Researcher: How does a small helical binder grip a surface where a few greasy side chains lie among charged ones? The target is a carboxypeptidase regulatory-like domain-containing protein from Bacteroidota, and the binder has 91 residues.

Target: MFCGDVDRIFILFKLYFLNKNFGLMKALLFIIPLTIVSYSLYNHWNVSASPVIIRGKVVAKQSNVPVQQAYIHITAGEEEAITAKDGSFIIKTWQSLPVECTVEHKDFIKRKMTITDNNNLIIVLQAK

Starting binder: FLEEVAEHFRRYLDLEVLSEMINEAFERHSAEEIIESLREFVERAAERDEDYRFHARIFLYRLAELARERYAGDPEAFMRIAEIIEDFLAR

The predicted pose of the binder on its target:
């Protein structure tokens, strides 16, 4: 009778699992990371299915002059932009707002800020 | 050849074109060729002015990210690339 075999295997697995604390710790070490990774992928899929496009300008604090060649990044090498001659920039991000970004320029003090609005953002930098 | 890519980026400041040029270099050259060209680039870039080094940093951030994807199956090659880049960025 194969029905008894399935039940017996399940019971033996439970008893084996309880009596093998060393194996239990190894199993937990593999299962817990997998669930964390799966949850992270699920959240990214549901929240970041399409990219968020962030637009804005970078200006100098005292003069209100556009700052060109400023490097803006959320994730360096991936979610980044460089301002045009008029100080404008566009960044694509797959992260949900709010996100933290960093703005760098060789002549200005590095600024770290949080972006909460994806349109008409004005970033002000102070000269070194 | 990486120097030429970096010079193009510094002149035109186009991140999409930069990514295309880096990926093309990955296709045309072996990992050893990429590593050697990168080593030469960072040695020369370290002697340049602050403006050049600022743009080199941006180039190297993008290169590192693209290398991580390109060499996912060859972790030794990526580690060598990352070490060279990290040494430069630490300065």
């Amino acid at each position: 009778m194969f029905c008894g075999d399935v039940d017996r295997i399940f019971i033996l697995f439970k008893l084996y699992f309880l009596n093998k604390n060393f194996g239990l710790m190894k199993a937990l070490l593999f299962i817990i990371p997998l669930t964390i990774v799966s949850y992270s992928l699920y959240n990214h899929w549901n929240v970041s299915a399409s990219p968020v496009i962030i637009r804005g300008k970078v200006v100098a604090k005292q003069s209100n002059v556009p700052v060109q060649q400023a490097y803006i990044h959320i994730t360096a090498g991936e979610e980044e932009a460089i301002t045009a001659k008029d100080g404008s920039f566009i960044i694509k991000t797959w992260q949900s707002l709010p996100v933290e970004c960093t703005v760098e320029h060789k002549d200005f003090i590095k600024r770290k800020m949080t972006i909460t609005d994806n349109n008409n953002l004005i970033i002000v930098l102070q000269a070194k | 050849f990486l120097e030429e890519v970096a010079e193009h980026f510094r002149r035109y400041l186009d991140l999409e074109v930069l990514s295309e040029m880096i990926n093309e270099a990955f296709e045309r050259h072996s990992a050893e060729e990429i590593i050697e060209s990168l080593r030469e680039f960072v040695e020369r870039a370290a002697e340049r002015d602050e403006d050049y080094r600022f743009h080199a940093r941006i180039f190297l951030y993008r290169l590192a990210e693209l290398a991580r994807e390109r060499y996912a199956g060859d972790p030794e090659a990526f580690m060598r690339i990352a070490e060279i880049i990290e040494d430069f960025l630490a300065r």

Modeller: It has to cover nonpolar patches while accommodating the charges around them. The target's strands present Y71 and I82 along with acidic E78, E80 and E104, and a loop adds K106. The binder meets these mainly with helix 4, helped by F9, L13 and L15. Every structure and binding verdict here comes from computation, not measurement.

Researcher: Take L13->D/L15->Y/Y61->R/E65->F. Binder L13 touches target Q69 and I82, L15 covers E80, A81 and I82, Y61 meets Y71 and A76, and E65 lies by G77 and E78. Would this bind less well than the start?

Modeller: Yes, it is predicted to, and no reliable pose emerges. Trading leucine for a charge beside I82 may be costly, but these swaps can't be judged separately. The start remains the working design.

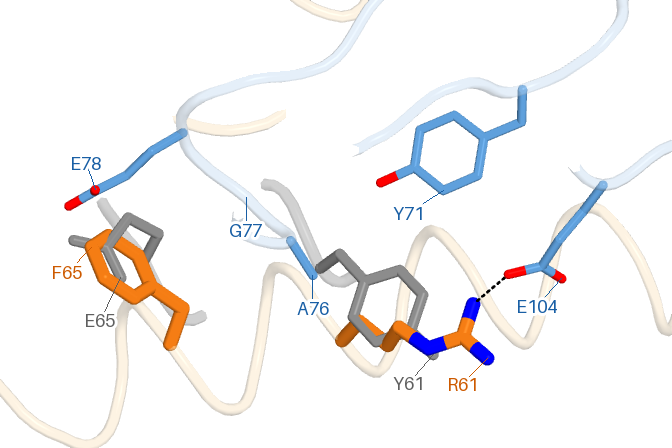
Y61->R/E65->F near target Y71, A76, G77 and E78, with old side chains gray, new ones orange and target residues blue. Throughout, dashed lines are the polar contacts of just the one model drawn; some don't hold up in repeat predictions, and the text doesn't count them.

Researcher: Would R57->K/Y61->N be an improvement? R57 has no stable contact, and Y61 rests against the target's Y71 and A76.

Modeller: Yes, a predicted improvement, and it becomes the working design. The binder shifts, K57 forms a salt bridge with target E104, and N61 hydrogen-bonds to Y71 while still touching A76. Binder R68 loses its bridge to E78. The smaller residue at 61 may let the helix settle where these polar pairs can form, though neither swap is isolated.

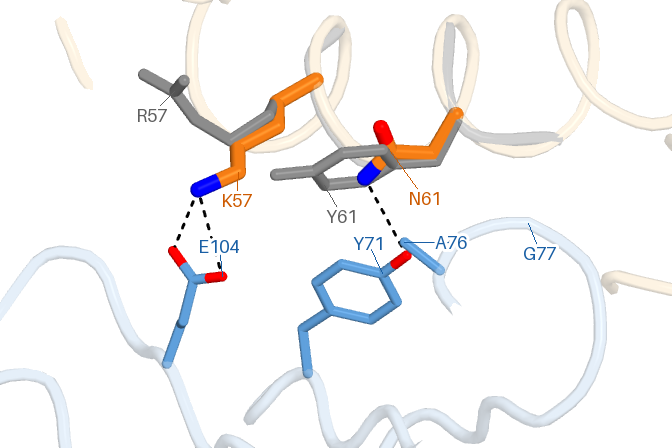
R57->K/Y61->N near target Y71, A76 and E104, with the old binder overlaid on the new pose.

Researcher: Is R62->T/E65->Q worth it? R62 pairs with target E80 and hydrogen-bonds to the G77 backbone, while E65 touches G77 near the like-charged E78.

Modeller: Probably not. Predicted binding falls sharply, with no dependable pose. Threonine lacks arginine's reach and charge, so losing the E80 pairing is the likelier cause.

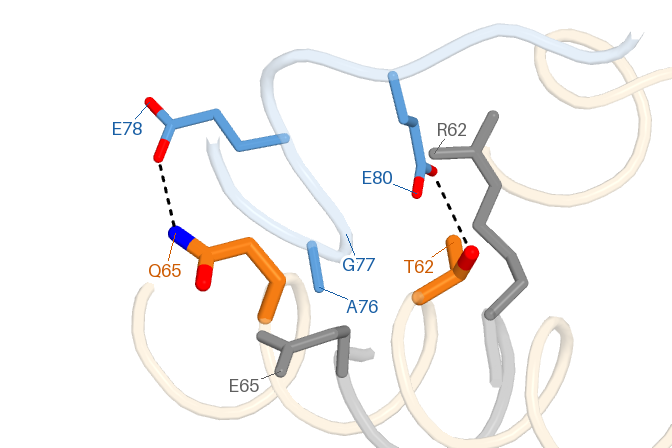
R62->T/E65->Q beside target G77, E78 and E80.

Researcher: What does L13->Q/N61->H/R62->S/M79->L do to the complex? L13 now touches just Q69, N61 bonds to Y71, R62 engages G77 and E80, and M79 has no lasting contact.

Modeller: It greatly weakens the modelled complex and leaves the placement uncertain. Serine cannot replace the salt bridge, and histidine may not reproduce asparagine's hydrogen bond, so several losses could add up.

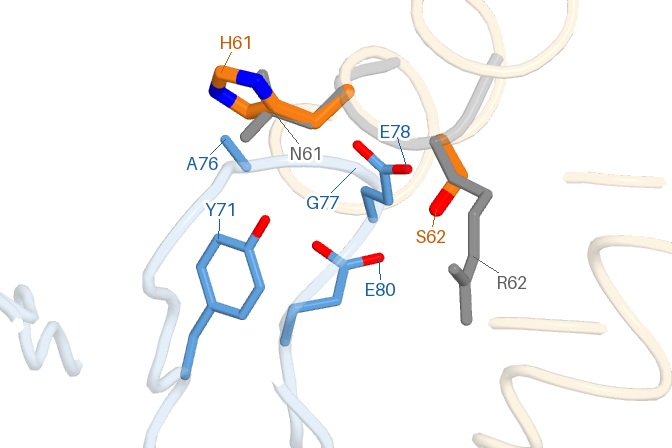
N61->H/R62->S overlaid on the earlier pose, near target Y71, G77 and E80.

Researcher: If we make F54->M/E86->Y, do we lose affinity? F54 nestles among the target's Y71, E104, H105 and K106, and E86 has no regular partner.

Modeller: Yes, predicted affinity drops steeply, and no pose is convincing. Methionine is nonpolar too, but its flexible chain probably can't match the broad, flat face of a ring.

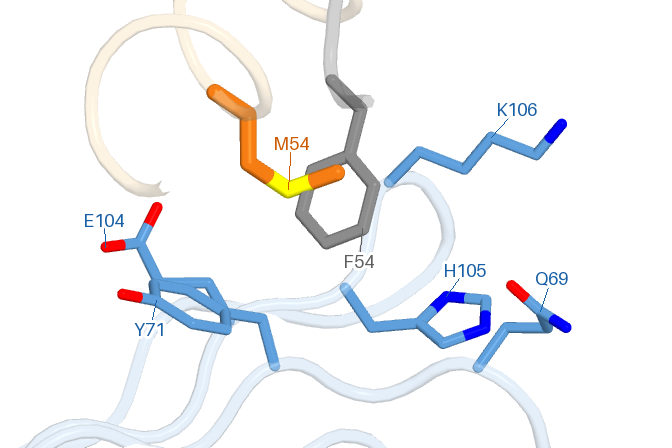
F54->M among target Y71, E104, H105 and K106.

Researcher: What would you expect from F54->Q/K57->R? That changes the same ring and the lysine paired with target E104.

Modeller: Probably much weaker binding, without a settled pose. Arginine keeps the charge and is the starting residue at 57, so I suspect the polar amide replacing the ring more.

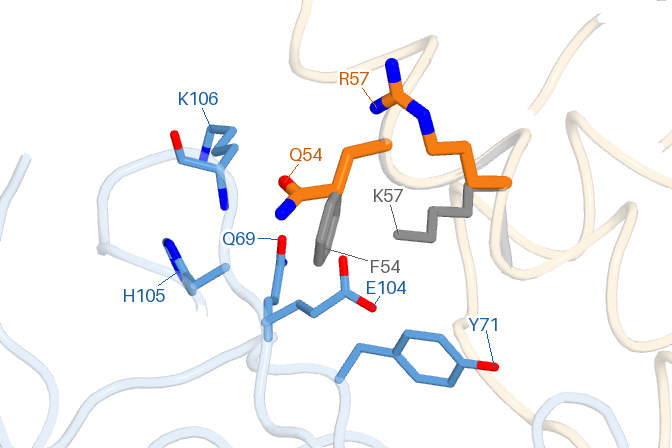
F54->Q/K57->R overlaid on the earlier pose, near target Y71, E104 and H105.

Researcher: Would E16->D/N23->R/E65->R/E86->L bind less well than the working design? Only E65 has steady contact, at target G77 and close to E78.

Modeller: No, about as well by prediction, so it isn't adopted. R65 touches G77 and E78 without forming a salt bridge, and the others still have no partner. Putting an opposite charge near E78 doesn't appear to be enough.

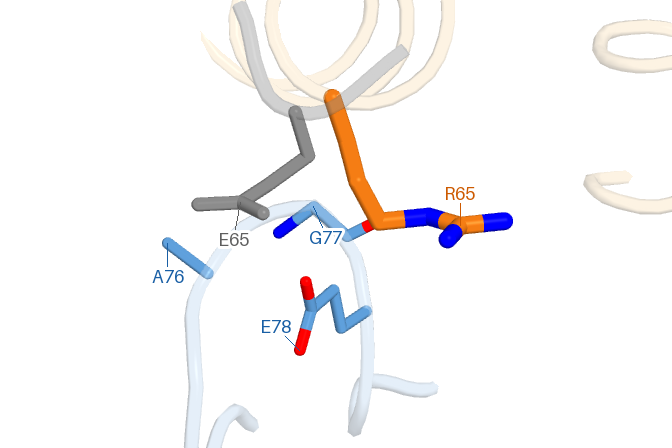
E65->R beside target A76, G77 and E78.

Researcher: Would R44->E be a step up? R44 is on helix 3, clear of the target.

Modeller: No, it is predicted to be a lateral move, and we keep the arginine. E44 makes no contact either, which probably explains why reversing the charge matters so little.

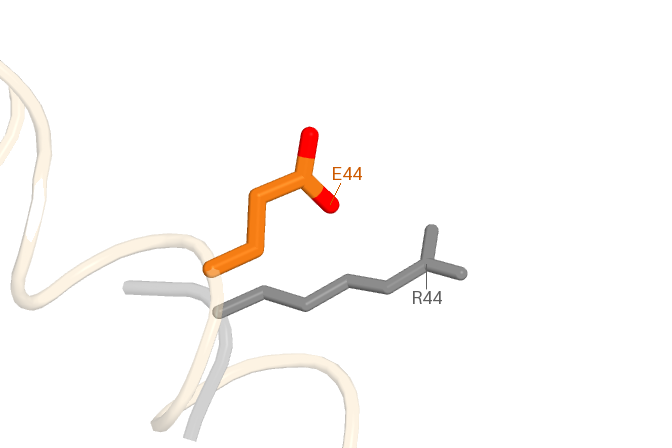
R44->E, with no target residue near enough to draw.

Researcher: Is M79->L worth making alone? It sits on helix 5 with no consistent target contact.

Modeller: Not for binding. No change is expected, and M79 stays. Leucine gains no contact, while binder R62 loses its hydrogen bond to the G77 backbone, which suggests that bond is dispensable.

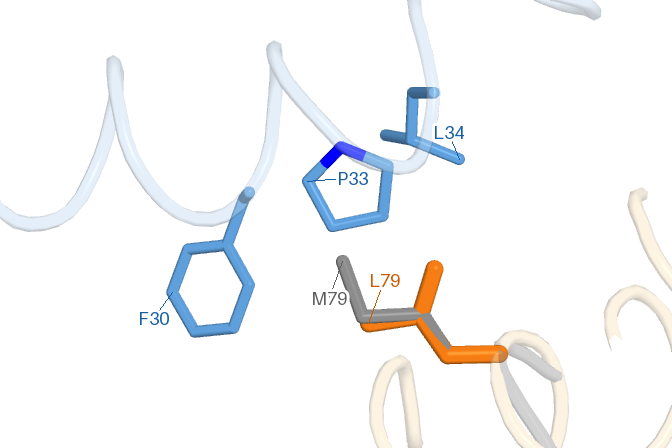
M79->L with target F30, P33 and L34, the old binder overlaid on the new pose.

Researcher: What does F9->Y/A90->M do to the strength of the complex? F9 leans on target I82, and A90 has no partner there.

Modeller: It weakens it, as modelled. Y9 still meets I82 and M90 finds no contact, but binder L15 comes away from A81. The added hydroxyl may disturb this nonpolar cluster, though an indirect effect of M90 is possible.

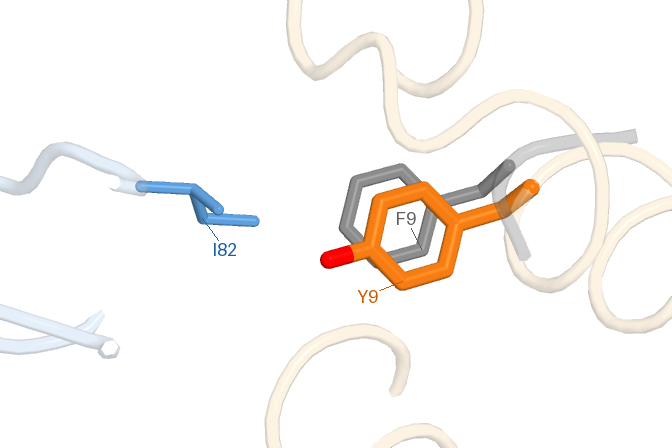
F9->Y against target I82.

Researcher: Do we lose affinity with L13->M/F54->K? L13 contacts target Q69, and F54 fills the space by Y71 and E104 through K106.

Modeller: Yes, a large loss is predicted, and the binder has no clear position. Lysine might seem to suit E104, but it gives up the ring and brings positive charge near K106.

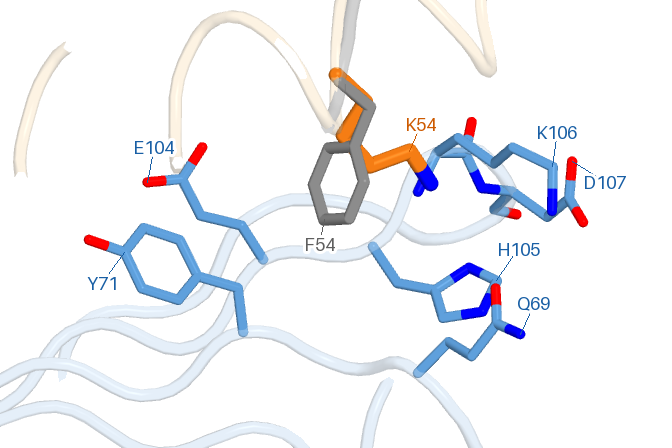
L13->M/F54->K, showing position 54 overlaid on the earlier pose near target Y71, E104 and K106.

Researcher: What do you expect of E50->I/K57->A? E50 only grazes target K128, and K57 is bridged to E104.

Modeller: Probably a severe weakening, with no trustworthy pose. Alanine cannot pair with E104, and isoleucine removes an acid near the target's lysines. Either loss could matter.

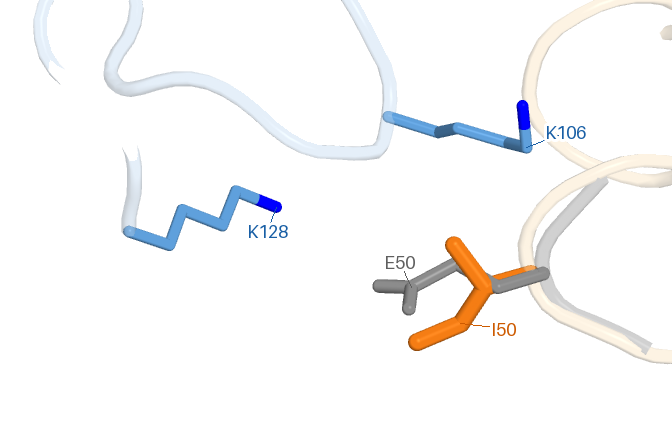
E50->I overlaid on the earlier pose, near target K106 and K128.

Researcher: Would F9->Y/L13->I/R62->Q/R91->E bind less well? F9 touches I82, L13 touches Q69, R62 holds G77 and E80, and the terminal R91 has no steady contact.

Modeller: Yes, far less well in the prediction, and its pose is unresolved. Glutamine can donate hydrogen bonds but offers E80 no charge. Y9, already seen in a weaker design, may add to the damage.

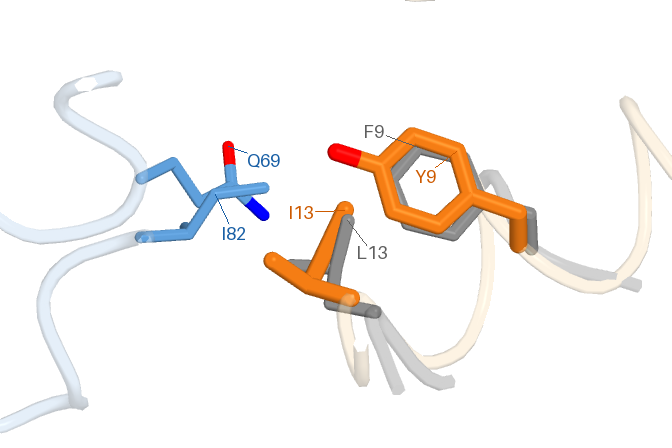
F9->Y/L13->I near target Q69 and I82.

Researcher: Would L13->P/V17->E/F54->M/K57->R improve on the working design? V17 has no target partner, while L13 meets Q69, F54 the patch around H105, and K57 the acid E104.

Modeller: No, a major setback is predicted, with no credible pose. The ring at 54 is gone again, and proline could also distort the loop leading to L15.

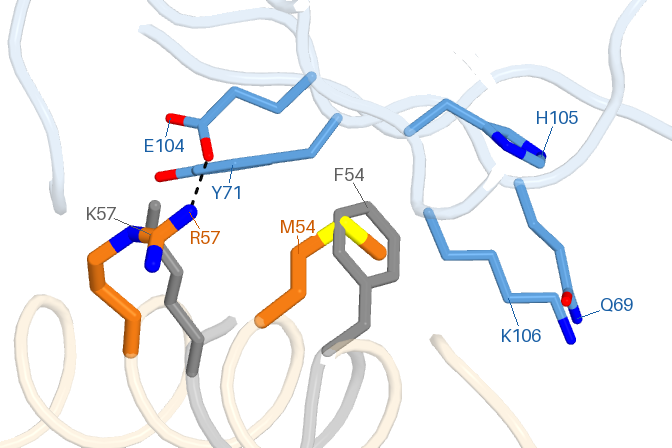
F54->M/K57->R near target Y71, E104, H105 and K106.

Researcher: Is Y12->E/E65->A/R68->K/R91->Q worth it? E65 sits on target G77 near E78, and the rest have no persistent contact.

Modeller: Probably, yes. A gain is predicted, making this the working design. A65 touches G77 and E78, the other new residues make no contact, and R62 drops its backbone hydrogen bond. Removing repulsion from E78 may help, but the design with R65 also removed it without gain. Alanine's small size or the other swaps could be responsible.

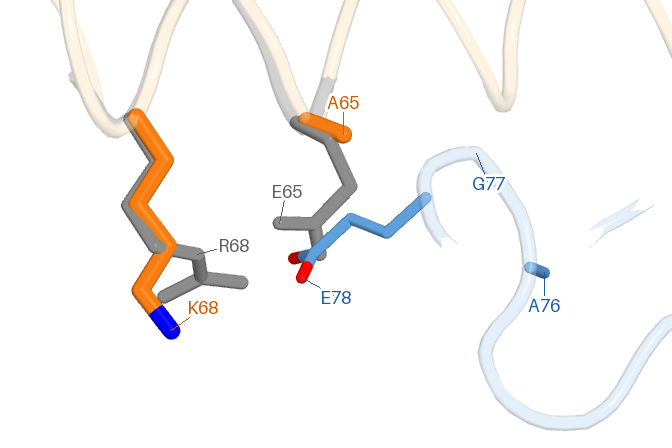
E65->A/R68->K near target A76, G77 and E78.

Researcher: What does F1->P do to the complex? F1 is the binder's first residue and has no steady hold on the target.

Modeller: It strengthens the predicted complex considerably, and we carry it forward. P1 makes no contact either, and A65 stops touching E78. The contacts don't explain this gain.

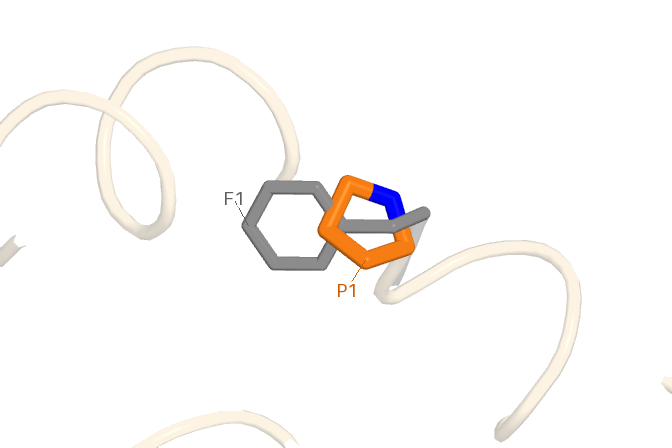
F1->P, with no target residue within drawing range.

Researcher: If we make E50->F/F54->V, does affinity fall? E50 now forms a salt bridge with target K128, and F54 lies against E104 and H105.

Modeller: Yes, heavily, according to the prediction, and no firm pose remains. The charge pair is forfeited, and short, branched valine probably can't fill the ring's place. A phenylalanine one turn away doesn't appear to compensate.

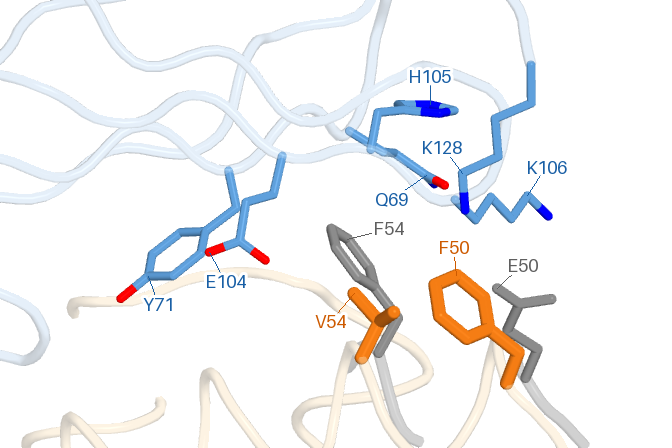
E50->F/F54->V near target E104, H105, K106 and K128.

Researcher: What would you expect from L13->M/H55->E/I58->M/R62->Y? L13 touches Q69 and H55 just brushes it, I58 spans Y71 and I82, and R62 meets G77 and E80.

Modeller: Probably far weaker binding, with the pose in doubt. Tyrosine supplies bulk but no charge for E80, and methionine may fit between Y71 and I82 less snugly. The blame can't be apportioned.

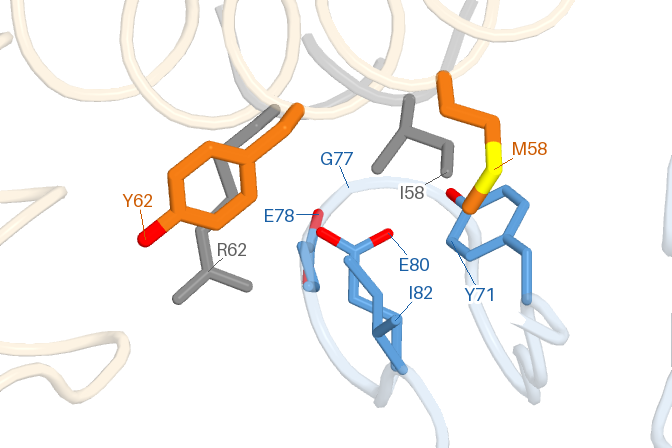
I58->M/R62->Y overlaid on the earlier pose, near target Y71, G77, E80 and I82.

Researcher: Would L15->I bind less well? L15 lies across the target's E80, A81 and I82.

Modeller: Yes, less well by prediction, so leucine stays. I15 touches the same residues, and R62 even regains its hydrogen bond to G77, so the contacts alone don't account for it. Branching closer to the backbone may fit this strand, or the binder's own helix, less comfortably.

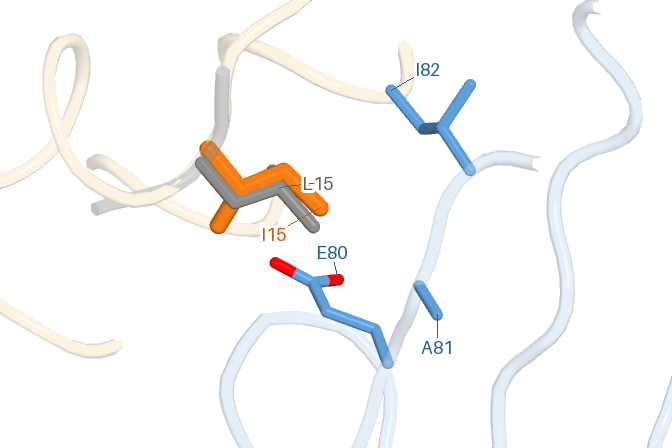
L15->I against target E80, A81 and I82.

Researcher: Which design is best overall, and what does this target want?

Modeller: The best carries F1->P/Y12->E/R57->K/Y61->N/E65->A/R68->K/R91->Q. It has a confidently modelled interface and is predicted to bind far better than the start.

Final binder: PLEEVAEHFRRELDLEVLSEMINEAFERHSAEEIIESLREFVERAAERDEDYRFHAKIFLNRLAALAKERYAGDPEAFMRIAEIIEDFLAQ

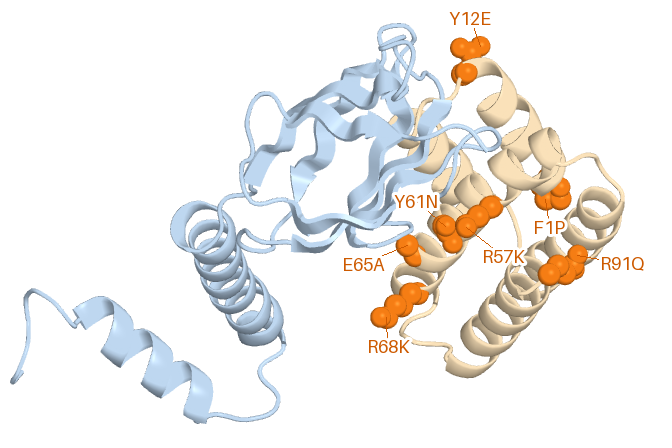
The whole final complex, with the target pale blue, the binder pale orange and side chains that differ from the start as orange spheres.

Modeller: The predictions favor nonpolar packing bordered by matched charges. Binder F9, L15 and I58 gather around target I82, with leucine preferred over isoleucine at 15. L13 meets Q69, and the F54 ring lies against E104 and H105. Positive K57 and R62 answer the target's E104 and E80, while acidic E50 and D51 sit by K128 and K106. N61 offers Y71 a compact hydrogen-bonding partner, and a small, neutral A65 fits by G77. Proline is favored at position 1 for reasons that remain unclear.

Above all, the predictions argue against giving up the ring at 54 or the charge at 62. Every design that does either fares far worse, although each carries other swaps too. They also discourage stripping the charges at 50 and 57 together or putting tyrosine at 9, and they show no consistent reward for chasing E78 or a hydrogen bond to the G77 backbone.